# Side-chain substitutions in a minibinder against *Ornithodoros* D-dopachrome decarboxylase

The target was D-dopachrome decarboxylase from the tick *Ornithodoros*, represented by a sequence that may cover only one domain of the protein.

Target sequence: MPLCTLKTNLVASLIPKDFHLKFVKYIASLLKKDIEKITLVVEPGVEISRAGSLDPNCYLSIQSINVFNAEKNKEYGPSLRSFIAENLPLQPNRIVITLLDLKATDLV

Starting minibinder, 94 residues: EEKRYVKKIRFKRGNKEIVLWANGVEENGKYKYIFKLYPWDDKDKELKKKVKELTEKLKKEVGSKDEEIDYEGTKEEIKKFLDKIKKKLEEILK

A model of the two together, with the target as the first chain:
């Protein structure tokens, strides 16, 4: 069950209305998981700095069981960054992504 | 019933690139858009400054009170404003 959180300082009106479900579908396809297994939170309007700047940015965290490792993350990271940069008004180098492998016992 | 429009246009010349982002809603013949201009990266600080200056000029022109360029008008007015922005971005890239 992938648990996904996207926090951004973009105001809500800059998030396309179809972005949430489009991203869920993209994540499901990328991670080879059923859409029903994905939880996604999109939180706009969060004050976030990066590289000493409050310019537009975001932080994406994905946690999942048996999906992430060093080799796969080298493929997943750039793909996720590209999707966000194409679908939100953010510079690619201001998109921070963390991918965390979970044990089955971490989910209840 | 409202209709949603998202448009992203990339203007590239050499190693300089600017994005015009437009997020719009149409309801009963009235169009409400938010426009955002930004360079693809911050490597060229002069480019970033010019894009910021253009953003502020456009905000004043349309009377936008927030951080973004908020413009409301008819379909023709939105198209004319979009064409103005495109021209100004192309001038910055020259």
């Amino acid at each position: 069950m992938p648990l996904c959180t996207l926090k951004t300082n973009l105001v809500a009106s800059l998030i396309p209305k179809d972005f949430h479900l489009k991203f869920v579908k993209y994540i499901a396809s990328l991670l080879k998981k059923d859409i029903e297994k994905i939880t996604l939170v999109v939180e706009p309007g969060v004050e976030i700095s990066r590289a000493g700047s409050l310019d537009p940015n975001c932080y994406l965290s994905i946690q999942s069981i048996n999906v992430f490792n060093a080799e796969k993350n080298k493929e997943y990271g750039p793909s996720l960054r590209s999707f966000i940069a194409e679908n939100l008004p953010l510079q690619p180098n201001r998109i921070v992504i963390t991918l965390l492998d979970l044990k089955a016992t971490d989910l209840v | 019933e409202e209709k949603r429009y998202v448009k992203k246009i990339r203007f590239k010349r050499g190693n300089k690139e600017i994005v015009l982002w437009a997020n719009g809603v149409e309801e009963n013949g009235k169009y409400k858009y938010i426009f955002k201009l930004y360079p693809w990266d911050d490597k060229d600080k002069e480019l970033k400054k010019k894009v910021k200056e253009l953003t502020e000029k456009l905000k004043k022109e349309v009377g936008s009170k927030d951080e973004e360029i908020d413009y409301e008008g008819t379909k023709e007015e939105i198209k004319k404003f979009l064409d103005k922005i495109k021209k100004k971005l192309e001038e910055i890239l020259k």

The site comprised helix and loop residues from three parts of the target: Val11 to Lys17, Asp55 and Pro56, and Ala85 to Pro92. The binder faced it with three strands, nearby loops and part of a helix. All structures and binding effects described here were predicted by a model, and none is an experimental finding. Each mutant was made from, and compared with, the best design so far, termed the reference.

## The strands and the adjoining helix

The substitution V6Y, in the first strand, was predicted to be tolerated, ranking about level with the starting design, which remained the reference. Valine had rested against target Pro16, whereas tyrosine formed a hydrogen bond to the backbone of target Glu86. A nonpolar contact may have been traded for a polar one of similar worth.

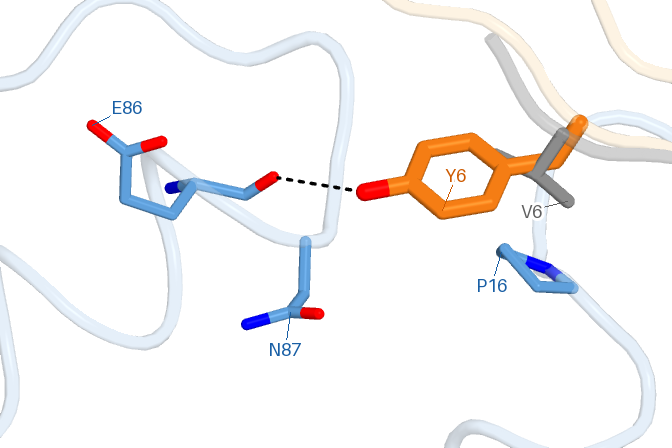
V6Y beside target Pro16, Glu86 and Asn87, with the old side chain in gray, the new one in orange and target residues in blue. These views use one predicted model apiece and draw its polar contacts as dashes; the discussion ignores those that don't recur across predictions.

K36Y, in the third strand, was computed to be favorable and became the reference. Lysine had touched target Leu14, Pro56 and Pro89, and tyrosine retained the proline contacts. An aromatic ring probably suited this nonpolar surface better than a flexible side chain whose charge needs to stay solvated.

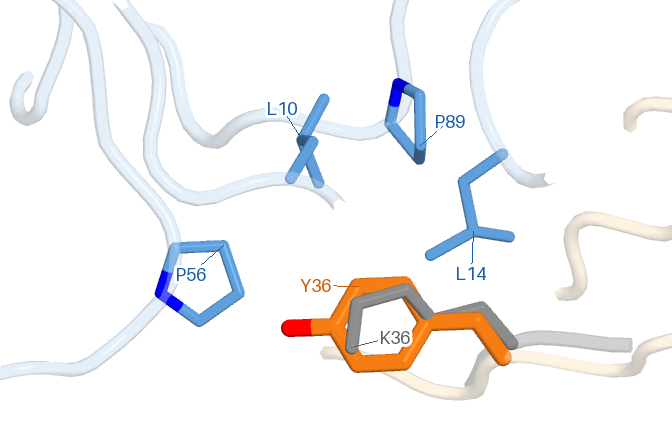
K36Y with target Leu10, Leu14, Pro56 and Pro89.

The mutant combining Y38M in the third strand with E68M in a loop ranked far worse. Met38 extended from the tyrosine's partner, target Pro89, to Leu90 and Gln91, while Met68, like the glutamate, lay against target Leu14. Elsewhere, binder Val6 and Trp21 left target Pro16, and binder Lys8 lost its hydrogen bond to the target Ala85 backbone. The sheet may have shifted, although neither substitution could be blamed individually.

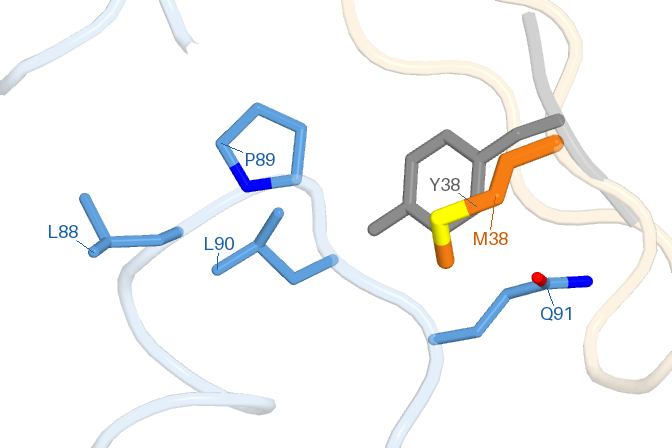
Y38M with target Leu88, Pro89, Leu90 and Gln91.

In the first strand, K8R was computed to be unfavorable. Lysine had donated a hydrogen bond to the backbone of target Ala85 and formed a salt bridge with Glu86; arginine merely leaned against Glu86. Since the charge was conserved, the shape and reach of the side chain presumably mattered.

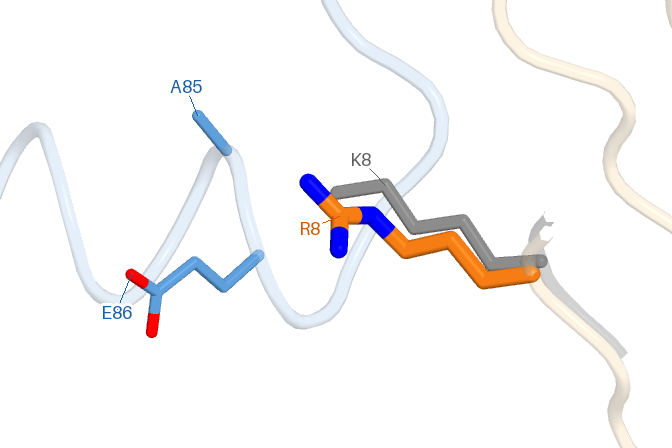
K8R beside target Ala85 and Glu86.

K48E, in the first helix, made binding less likely, by the model. A salt bridge with target Asp55 gave way to neighboring negative charges. Binder Lys52 took over the pairing with Asp55, and the binder loop containing Asp41 and Asp42 rearranged its hydrogen bonds around target Gln91 and Asn93, apparently without offsetting the repulsion.

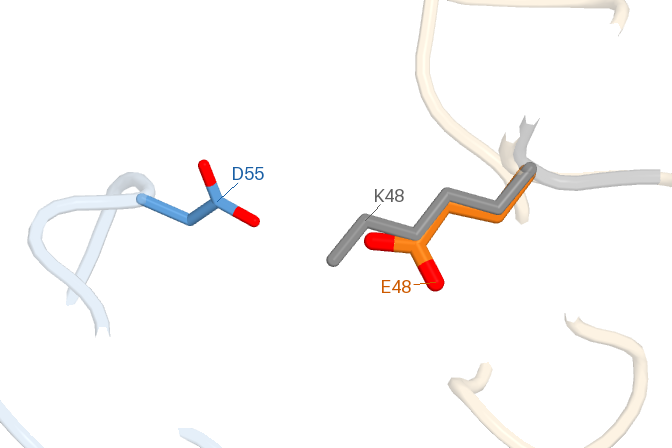
K48E beside target Asp55.

Shortening a third-strand side chain through I34A left the ranking essentially unchanged, and the reference kept its isoleucine. That residue had contacted target Leu14, whereas alanine contacted Ser13. Binder Tyr36 now reached Leu14 and binder Trp21 bonded to its backbone, so neighbors may have compensated for the missing bulk.

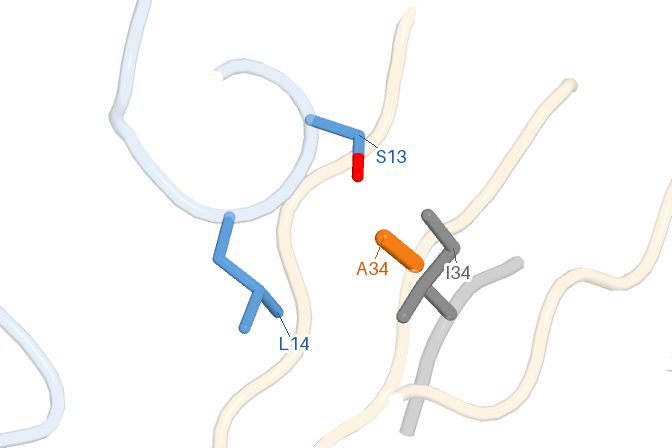
I34A with target Ser13 and Leu14.

## The third strand opposite target Pro89 and Gln91

P39Y was predicted to be severely damaging. The backbone of binder Pro39 had formed a hydrogen bond with target Gln91, but the mutant could not be placed reliably on the target. Proline may have held the backbone in a suitable conformation, or tyrosine may have been too large; no dependable contacts were available to decide.

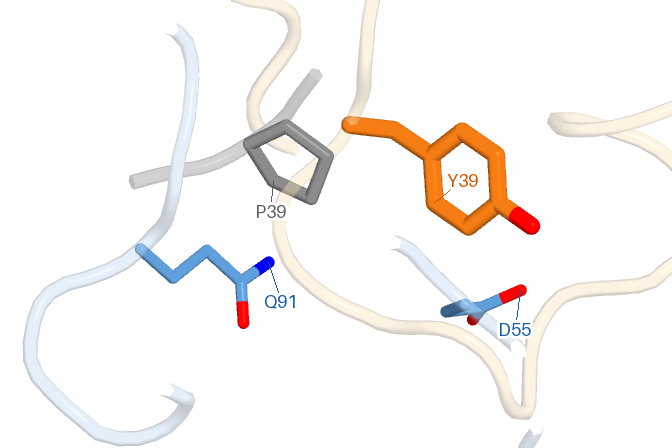
P39Y with target Asp55 and Gln91.

Together, Y38W and E68K were computed to be strongly unfavorable. Binder Tyr38 had covered target Pro89 and binder Glu68 had adjoined target Leu14, whereas the mutant's binding geometry was uncertain. The larger ring, the reversed charge or both could have been responsible.

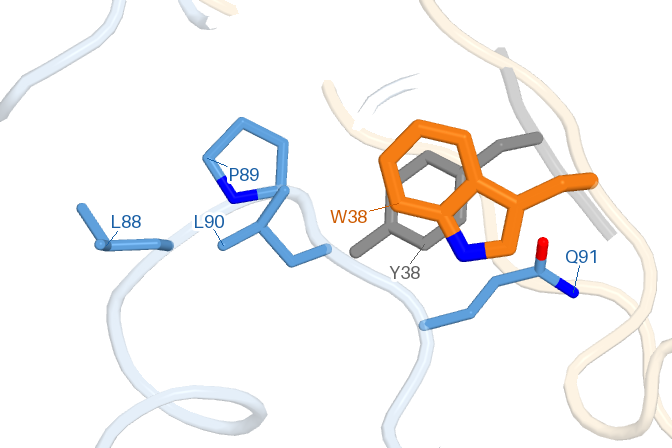
Y38W with target Leu88, Pro89, Leu90 and Gln91.

## The amino-terminal loop and the first two strands

When V6Y was paired with N23G in the second strand, the mutant ranked better and became the reference. Binder Asn23 had bonded to the backbones of target Ser13 and Leu14, while glycine made no persistent contact. Tyr6 kept the valine's contact with target Pro16, added Leu14 and took over the bond to Ser13. Binder Trp21 and Arg4 gained hydrogen bonds to the target backbone at Leu14 and Lys17, respectively. Because V6Y alone had been neutral in the starting design, glycine may have made room for the ring, although N23G was never tested separately.

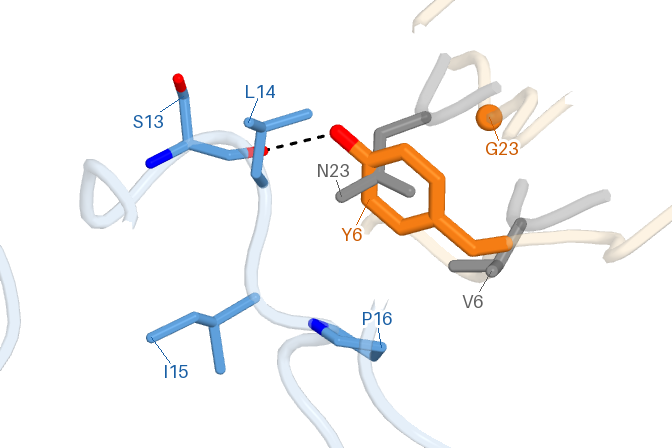
V6Y and N23G with target Ser13, Leu14, Ile15 and Pro16.

The loop substitution R4E ranked worse. Arginine had shared a backbone-to-backbone hydrogen bond with target Lys17; glutamate instead lay against Pro16 and Lys17 and bonded differently to the Lys17 backbone. Binder Tyr5 lost target Asp18, and binder Tyr36 lost target Leu14. An acid might seem a good neighbor for lysine, but the original loop arrangement was perhaps worth more.

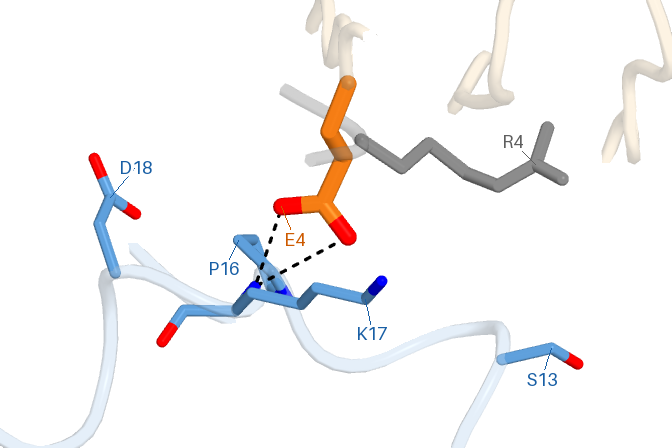
R4E with target Ser13, Pro16, Lys17 and Asp18.

K8R, applied to this reference, was predicted to be strongly damaging. Arginine preserved the lysine's hydrogen bond to target Ala85 and its contact with Glu86, so local contacts did not explain the result. Binder Arg4 and Trp21 lost their bonds to the target backbone, suggesting a wider displacement.

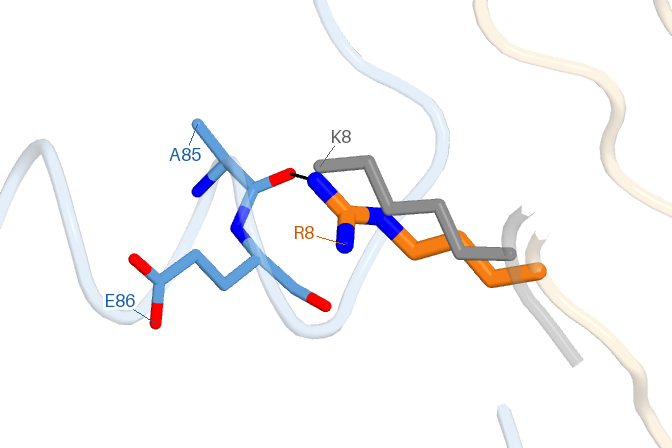
K8R with target Ala85 and Glu86.

With R4Y, the design was less likely to bind, by the model. Tyrosine lay alongside target Lys17 without the main-chain hydrogen bond that arginine had made. Binder Tyr6 also lost its bond to target Ser13 and its contact with Leu14. As with glutamate, a new side-chain contact seemed a poor replacement for backbone pairing.

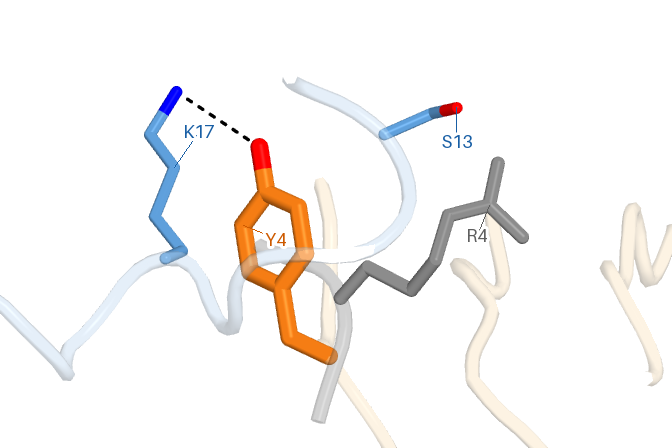
R4Y beside target Ser13 and Lys17.

## Contacts around target Leu14, Glu86 and Pro89

The loop substitutions Y5N and E68F were jointly predicted to be advantageous, and both were carried forward. Asn5 gave up the tyrosine's contact with target Asp18 and found no stable partner. Binder position 68 exchanged a hydrogen bond to target Ser13 for contact with Leu14, and binder Tyr38 reached target Gln91. Covering the leucine with a hydrophobic group was a plausible benefit, but the two contributions were not separated.

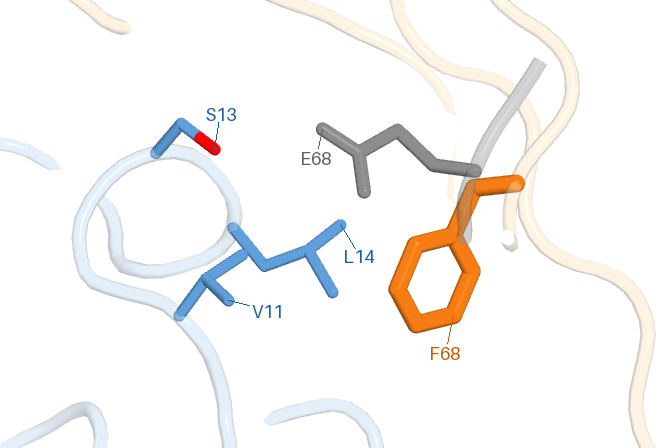
E68F with target Val11, Ser13 and Leu14.

The charge reversal K8E ranked far worse. In this reference, lysine had bonded to the backbones of target Ala85 and Leu88, whereas glutamate only grazed Glu86. The salt bridges from binder Arg10 to target Glu86 and from binder Lys48 to target Asp55 also disappeared. A carboxylate cannot donate hydrogen bonds to carbonyls, and it was probably repelled by this acidic helix end.

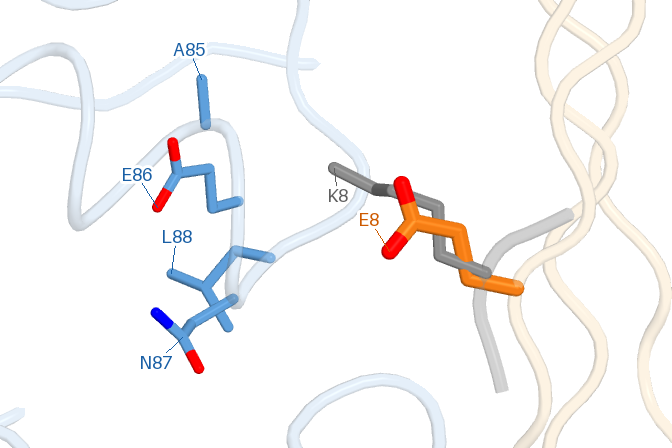
K8E with target Ala85, Glu86, Asn87 and Leu88.

F68L was computed to be favorable and was adopted as the reference. Both side chains contacted target Leu14, and binder Tyr38 lost its contact with target Gln91. The smaller, branched leucine may have fitted more comfortably, though the contacts alone did not account for the gain.

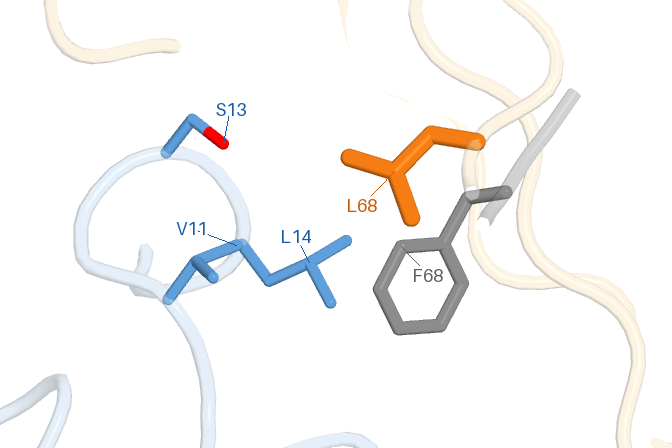
F68L with target Val11, Ser13 and Leu14.

Combining Y38N with the loop substitution D42L made binding far less likely, by the model, and no trustworthy arrangement of the complex emerged. Binder Tyr38 had sat against target Pro89, while binder Asp42 had hydrogen-bonded to target Gln91 despite lying near the acidic target Asp55. Any relief of repulsion was apparently outweighed by loss of the ring, the hydrogen bond or both.

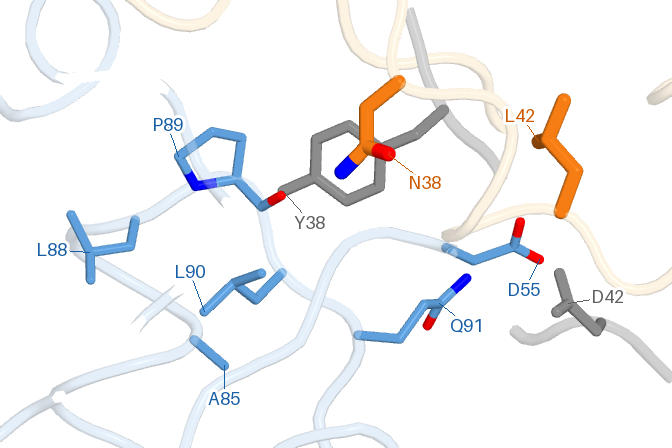
Y38N and D42L with target Asp55, Ala85 and Leu88 to Gln91.

K8Y was computed to be highly unfavorable. The lysine's hydrogen bond to target Ala85 and contact with Glu86 dwindled to a marginal approach to each, and binder Arg4 lost its backbone pairing with target Lys17. A rigid, neutral ring seemed unable to replace an ammonium group on a flexible chain.

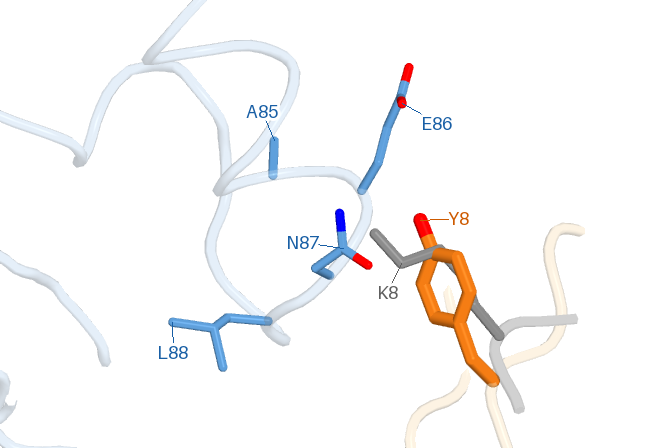
K8Y with target Ala85, Glu86, Asn87 and Leu88.

## The interface as a whole

The best design was the reference established by F68L. It carried Y5N, V6Y, N23G, K36Y and E68L relative to the start, ranked far better than the starting design, and had a confidently predicted interface.

Final sequence: EEKRNYKKIRFKRGNKEIVLWAGGVEENGKYKYIFYLYPWDDKDKELKKKVKELTEKLKKEVGSKDELIDYEGTKEEIKKFLDKIKKKLEEILK

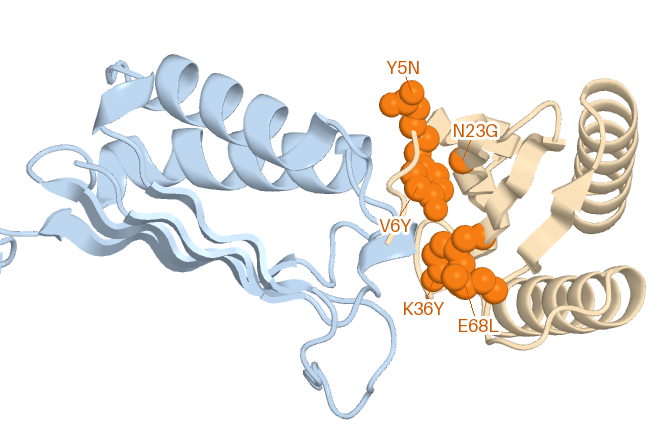
The final complex, with the target in pale blue, the binder in pale orange and side chains that differ from the start as orange spheres.

The predictions favored a binder that covered the target's exposed leucines and prolines while hydrogen-bonding to the adjacent backbone. Binder Tyr6, accompanied by Gly23, did both along target Ser13 to Pro16, and binder Trp21, which was never varied, spanned target Pro16 and Pro89. Tyrosine was preferred to lysine at binder position 36, and leucine to phenylalanine at position 68, both beside target Leu14. Binder position 34 tolerated alanine.

Among polar binder residues, the predictions favored lysine at position 8 for the target Ala85 backbone, lysine at position 48 opposite target Asp55, and arginine at position 4, whose backbone paired with target Lys17. They disfavored arginine, glutamate or tyrosine at position 8, glutamate at 48, glutamate or tyrosine at 4, and tyrosine in place of binder Pro39. They also supported keeping binder Tyr38 against target Pro89, with the reservation that every replacement of it came with a second substitution.